# Mutations in a minibinder against tRNA (guanosine(18)-2'-O)-methyltransferase

A histidine stands out on the target, tRNA (guanosine(18)-2'-O)-methyltransferase: in the starting complex it meets both backbone and side chains of a 64-residue helical minibinder. The rest of the site is a largely nonpolar surface of helices and loops. All structures and binding outcomes here come from computational prediction, and none has been measured in an experiment.

Target sequence: MVKEELLEYLENFISEERKQRFLEILEDRTKLLTVAIEDVYQLHNTSAVIRSCEVFGIQEAHVIESRYGKRLDDKIAMGAQQWVDVHRYKSTNECIQRLKSDGYKVIATTPHNDSRFLEDFEIEGKTAFLFGTERTGLSQEAMEQSDGFLKIPMLGFTESLNISVSAAIILQHLAVKLRATDLQWQLSDAEKLEKRLDWTKKSIKSIDDILKRYEVEG

Starting binder: SERYIQTVLKYINPDDIPYFFYFLRWWFEKYPKASEDENEDFIKFLADVFLTEEGFNKFLEETS

A model of the two together, with the target as the first chain:
Amino acid sequence: MVKEELLEYLENFISEERKQRFLEILEDRTKLLTVAIEDVYQLHNTSAVIRSCEVFGIQEAHVIESRYGKRLDDKIAMGAQQWVDVHRYKSTNECIQRLKSDGYKVIATTPHNDSRFLEDFEIEGKTAFLFGTERTGLSQEAMEQSDGFLKIPMLGFTESLNISVSAAIILQHLAVKLRATDLQWQLSDAEKLEKRLDWTKKSIKSIDDILKRYEVEG
Amino acid sequence: SERYIQTVLKYINPDDIPYFFYFLRWWFEKYPKASEDENEDFIKFLADVFLTEEGFNKFLEETS
Repeated sequence: MVKEELLEYLENFISEERKQRFLEILEDRTKLLTVAIEDVYQLHNTSAVIRSCEVFGIQEAHVIESRYGKRLDDKIAMGAQQWVDVHRYKSTNECIQRLKSDGYKVIATTPHNDSRFLEDFEIEGKTAFLFGTERTGLSQEAMEQSDGFLKIPMLGFTESLNISVSAAIILQHLAVKLRATDLQWQLSDAEKLEKRLDWTKKSIKSIDDILKRYEVEG
Repeated sequence: SERYIQTVLKYINPDDIPYFFYFLRWWFEKYPKASEDENEDFIKFLADVFLTEEGFNKFLEETS
């Protein structure tokens, strides 16, 4: 596959400003941290978590769609899923096993007795943060398969936060902390090339016709 | 952007106000040269995070 050649061709159909913006954003994206959401209950809250990923530079999000029969709409994240890779799963076990096989330590966000406070949490490598729904929190299955626990300290009268707020706080805090580490958190050159190609395609209105022309001519 | 902030404050759960201002402060300290459009986009993001679906819809109506 000649991804570099196709990218060069397609970049003729976007502005130089757009191209440079993609390059800038991708330098700050990471797959070292990721999120998993168990399950979709209030679509607004799930959408806000995905939007937080986009805002704080988390390239991948994982959504488990098993308990409530609801599915994330392609347009719910206000377009953020164009720029964040959203992976969908039919079961909690499937999602967690996939994350672990990819080398992620799975951390449940919960006020569990063994939960580490956010300020004291140490990023040691690939880490996935698991969020429960507003209705019932995390399932027993999710809790039992987690490698650790994380909680936000509550300093006032509020005993819990909405999932969207919790995710934004955790991701903002950890994104800042991550970038101060010497861990290799940036995307690889191959990953950046893949995303540049993907995002360039998404930016071209007549992309299907242009791809057909490229295949015939080149 | 003052209009966007005031609209969030109109619909936000009062218990979340300190967290909302934490994010605003972080944003303005990190990006002091952000354009008005960029500031408004971030405040819209915060509205999405902090407001209920009903509150966010009202925010969008009042700021459109």

Each trial mutates the binder and is compared with the reference, the best design up to that point.

1. Does E53D, which shortens a helix 4 glutamate lying against target H44, confer improved recognition of the target? No, predicted recognition worsens. The variant cannot be placed reliably on the target, so its contacts offer no explanation.

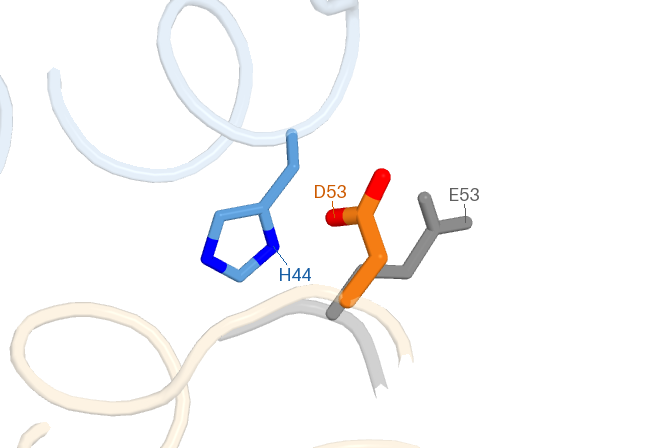
E53D beside target H44, with the old side chain in gray, the new one in orange and the target in blue. Dashes in these pictures mark polar contacts in a single prediction; only those that persist from model to model count as bonds in the text.

2. Would D16E, at a helix 2 aspartate that only grazes target L161 and V165, disrupt binding? No, it enhances predicted binding and is carried forward. E16 hydrogen-bonds to the backbone of target N162, and binder V49 gains packing against target S164. The extra methylene may help the side chain reach this target loop.

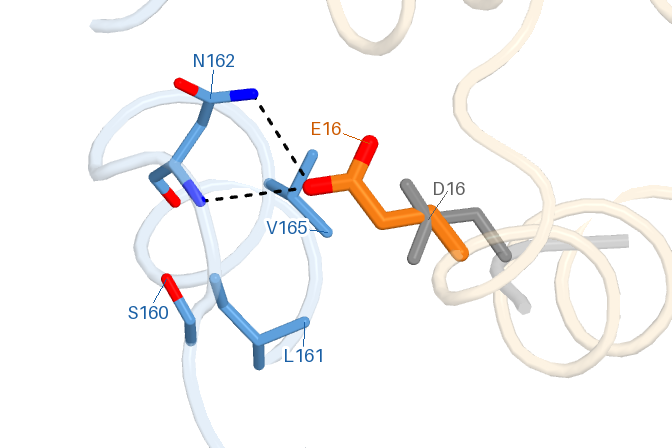
D16E with target S160, L161, N162 and V165.

3. Is K44D, at a helix 3 lysine with no lasting target contact, an upgrade over the reference? No, it is a large predicted downgrade, with no dependable bound arrangement. Lost contacts do not explain this. Aspartate reverses the charge and is a poorer helix former, and either could matter.

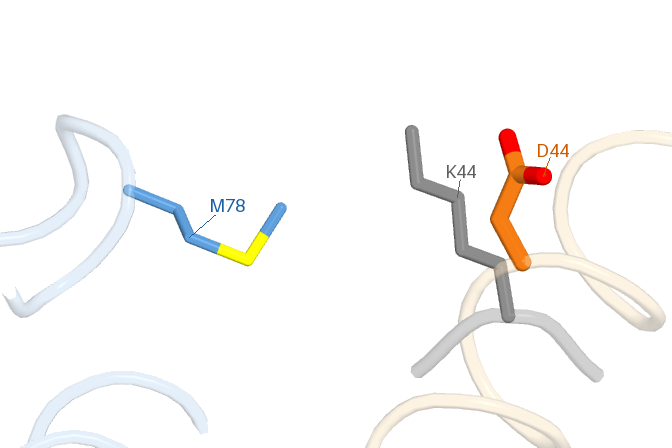
K44D overlaid on the reference pose, near target M78.

4. How does E53D stack up now that the reference carries D16E, with E53 still resting on target H44? It falls behind in predicted binding. D53 keeps the packing and adds a hydrogen bond to H44, so the contacts do not account for the loss. An added hydrogen bond need not make a better design.

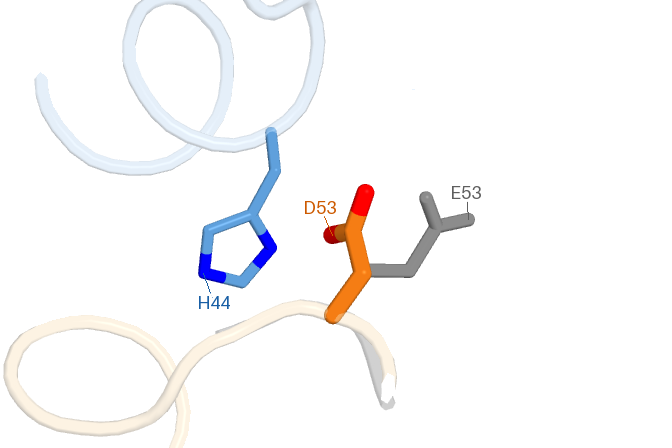
E53D next to target H44.

5. Does F45D, at a helix 3 phenylalanine nestled against target R51, S52, V55 and F56, improve recognition? No, computed recognition worsens sharply, and the binder's placement becomes uncertain. A small charged group is probably a poor substitute for a broad ring against the target's valine and phenylalanine.

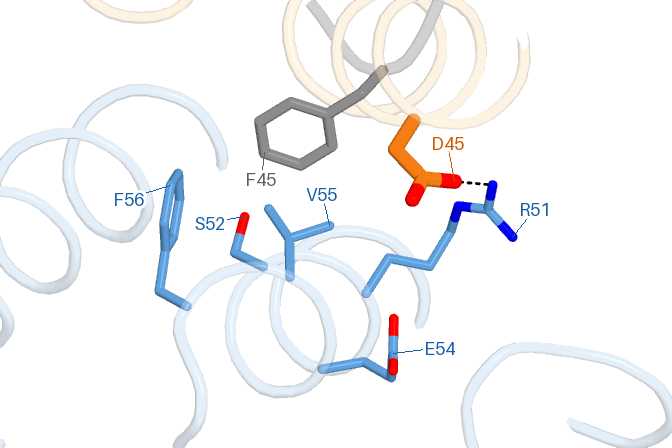
F45D with target R51, S52, E54, V55 and F56.

6. Would F23A, which removes a helix 2 ring touching target A168, I169 and Q172, disrupt binding? Yes, predicted binding is severely disrupted, and no trustworthy complex emerges. Alanine's methyl group is likely too small to fill the space against this target helix.

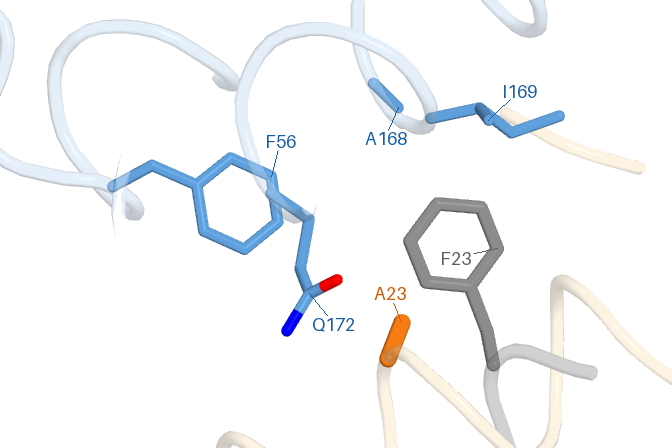
F23A with target F56, A168, I169 and Q172.

7. Is F45L, which puts leucine where the ring meets target R51, S52, V55 and F56, an upgrade? No, it is a steep downgrade in modelled binding, with no well-defined docking. Leucine is nonpolar too, which suggests that this patch needs the ring's size or flat shape as well.

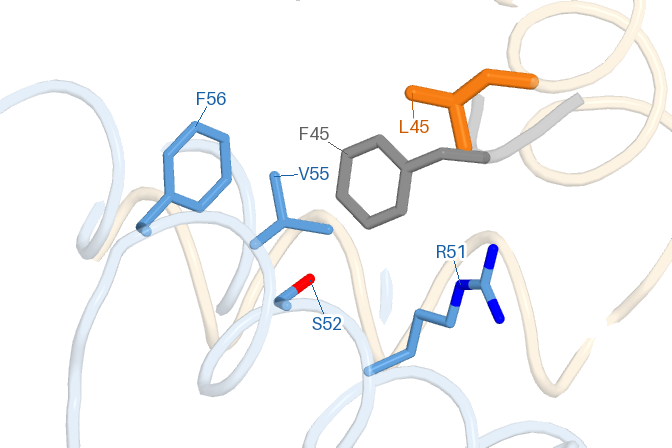
F45L overlaid on the reference pose, with target R51, S52, V55 and F56.

8. How does F45M, offering a flexible side chain to the same target R51, S52, V55 and F56, compare with the reference? It lands far behind in predicted binding. M45 reaches R51, V55 and F56 but loses S52, while binder D48 gains contact with target R51. Methionine can apparently touch much of the patch without filling it as a ring does.

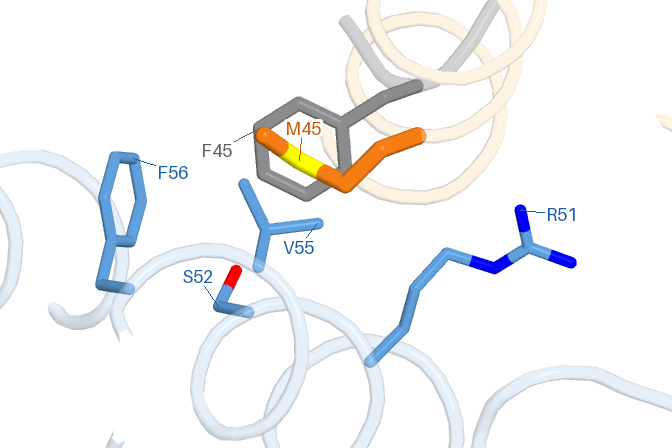
F45M among target R51, S52, V55 and F56.

9. Does P18M, at a helix 2 proline resting on target L155, confer better recognition? No, recognition is predicted to be much worse, and the bound position is unresolved. Proline's rigidity may shape the early part of this helix, or methionine may be too long for the space beside the target loop.

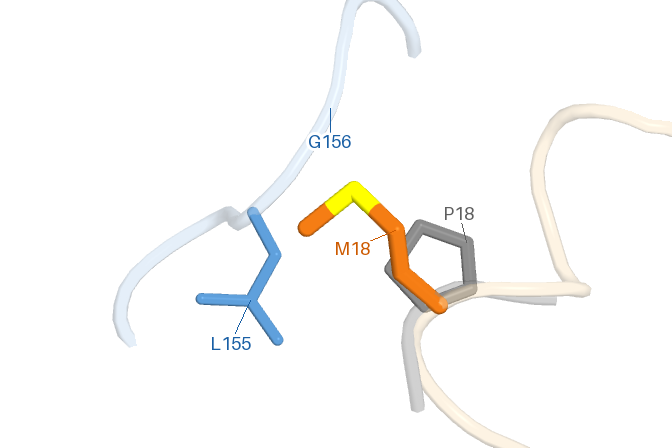
P18M overlaid on the reference pose, near target L155 and G156.

10. Would F50E, replacing a helix 3 ring that lies on target V165, disrupt binding? Yes, modelled binding is badly disrupted, leaving no reliable contacts to read. A carboxylate is costly to strip of water, and a valine neighbour probably offers nothing in return.

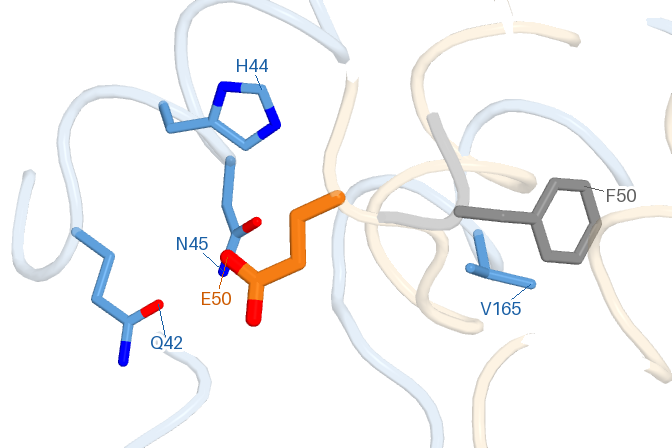
F50E overlaid on the reference pose, with target Q42, H44, N45 and V165.

11. Is F50L, a nonpolar replacement for that same ring on target V165, an upgrade? No, it is a major predicted downgrade, again without a credible placement. Charge alone therefore seems not to explain this position. The ring's bulk may matter at the interface or within the binder's own fold.

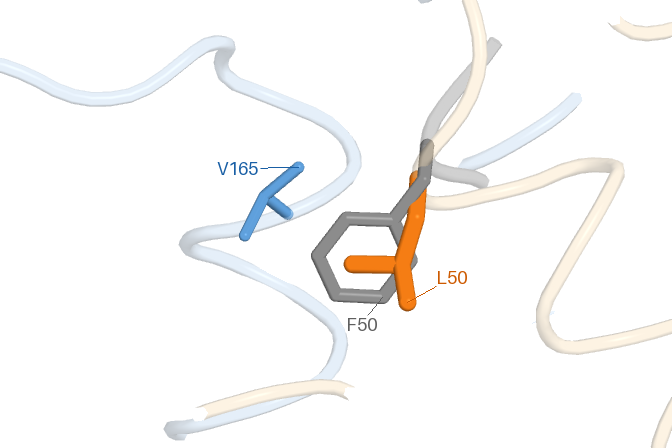
F50L beside target V165.

12. How does W26N, at a helix 2 tryptophan spanning target F56, Q172 and V176, stack up against the reference? It comes out behind in computed binding. N26 only brushes Q172, and binder Y22 also loses its packing on that residue. The small amide presumably leaves bare the surface that the indole covers.

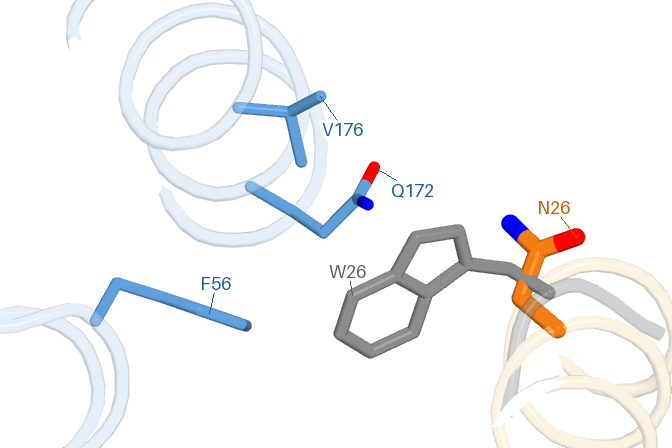
W26N with target F56, Q172 and V176.

13. Does D48P, at a helix 3 aspartate whose backbone hydrogen-bonds to target H44, improve recognition? No, predicted recognition worsens greatly. P48 keeps that bond and meets target R51, and binder K44 gains a backbone hydrogen bond to R51, but binder V49 loses contact with target A168. Proline lacks the amide hydrogen that a helix uses, so distortion of helix 3 may outweigh the added contacts.

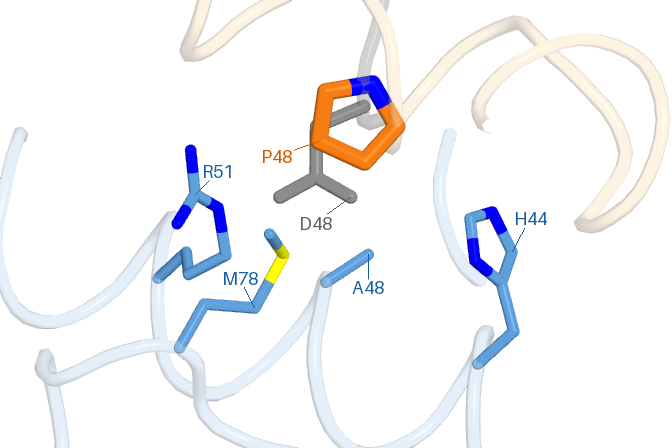
D48P with target H44, A48, R51 and M78.

14. Would F45I, bringing a branched side chain to the ring's place on target R51, S52, V55 and F56, disrupt binding? Yes, binding is expected to suffer heavily, and no convincing complex is found. Together with leucine and methionine, isoleucine suggests that an aliphatic side chain cannot stand in for this ring.

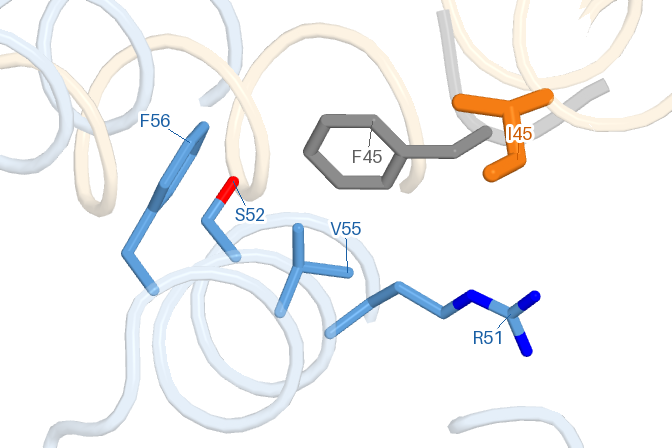
F45I overlaid on the reference pose, with target R51, S52, V55 and F56.

15. Is D48L, at the aspartate that engages target H44 through its backbone, an upgrade over the reference? Yes, it is a large predicted upgrade, and it joins D16E in the reference. L48 retains the backbone bond and packs against target A48 and R51. Leucine likely covers the alanine and the nonpolar stem of the arginine while, unlike proline, supporting the helix.

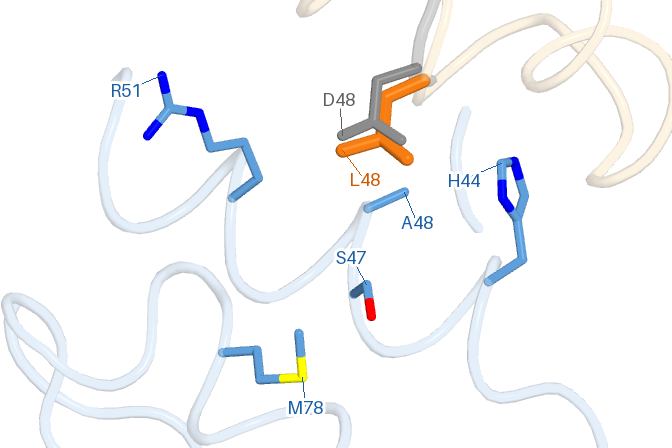
D48L with target H44, S47, A48, R51 and M78.

16. How does E16H measure up, given that E16 only skims target L161, N162 and V165 in the current reference? It is roughly level in predicted binding and is not kept. H16 lightly touches V165, and binder V49 loses its packing on target S164. The glutamate's hydrogen bond to N162 is already absent from this reference, so it seems dispensable.

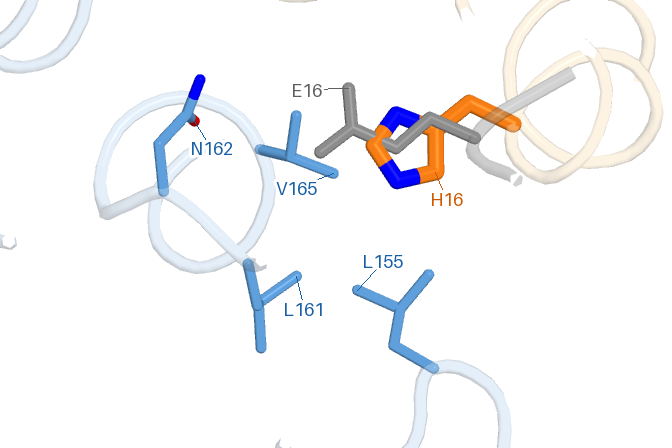
E16H with target L155, L161, N162 and V165.

17. Does Y19F confer improved recognition, at a helix 2 tyrosine that hydrogen-bonds to the backbone of target L155 and lies against L155, L161 and I169? No, predicted recognition is essentially unaffected, and Y19 stays. F19 loses the L155 interactions but keeps L161 and I169, suggesting that the ring contributes more than the hydroxyl.

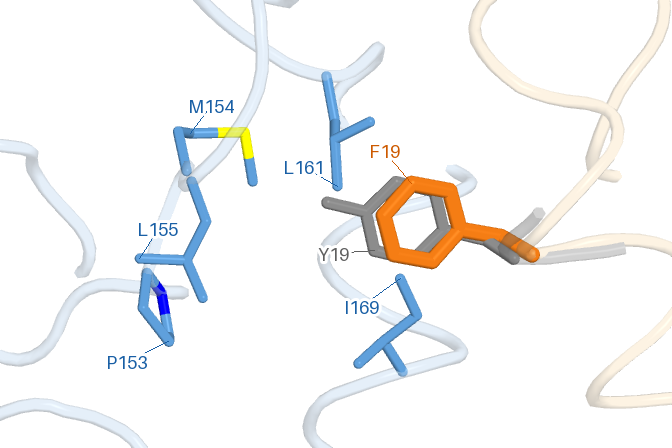
Y19F with target P153, M154, L155, L161 and I169.

18. Would F23L, at a ring now contacting target F56, A168, I169 and Q172, disrupt binding? No, it enhances modelled binding and is carried forward. L23 keeps only I169 and Q172, but binder P18 gains packing on target L155, as does binder Y22 on target I169. Leucine may let helix 2 settle more snugly while supplying the bulk that alanine lacks.

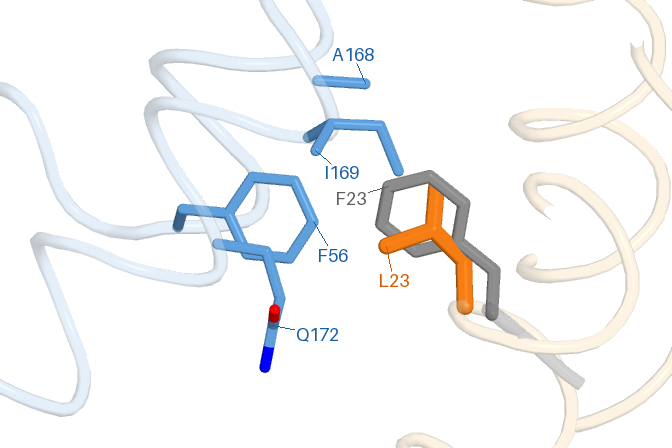
F23L with target F56, A168, I169 and Q172.

The best design overall combines D16E, F23L and D48L. Its predicted binding is far better than that of the starting binder, and its interface is modelled with confidence.

Final binder: SERYIQTVLKYINPDEIPYFFYLLRWWFEKYPKASEDENEDFIKFLALVFLTEEGFNKFLEETS

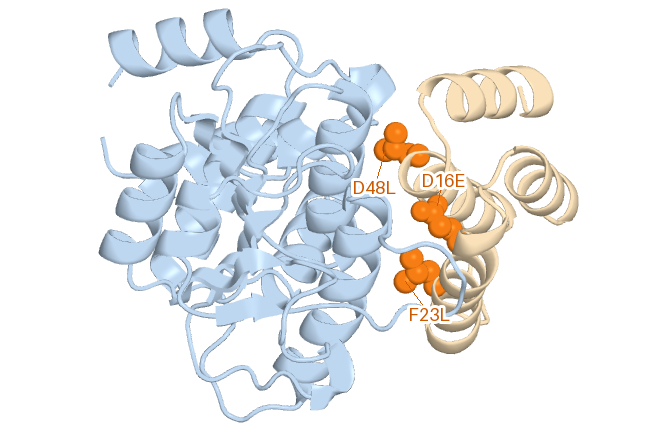
The whole final complex, with the target in pale blue, the binder in pale orange and the side chains that differ from the start as orange spheres.

Against this target, the predictions favor a mostly nonpolar face built from binder helices 2 and 3. On helix 3 they favor phenylalanine at position 45, against target R51, S52, V55 and F56, and at position 50, against target V165. Leucine suits position 48, beside target A48 and R51. Backbone hydrogen bonds from binder L48 and L51 to target H44, and from binder V49 to target S164, accompany this packing.

On helix 2, they favor a medium-sized nonpolar side chain at position 23 against target I169 and Q172, tryptophan at 26 over target F56 and Q172, and proline at 18 beside target L155. Either tyrosine or phenylalanine serves at 19. Glutamate is preferred to aspartate both at 16, where histidine does about as well as glutamate, and at 53 on helix 4, next to target H44.

The predictions argue against acidic or aliphatic replacements for binder F45 and F50, small side chains at 23 and 26, methionine at 18, aspartate at 44 and proline at 48. They appear to reward side chains that fit each patch and preserve the binder's helices more than they reward extra contacts alone.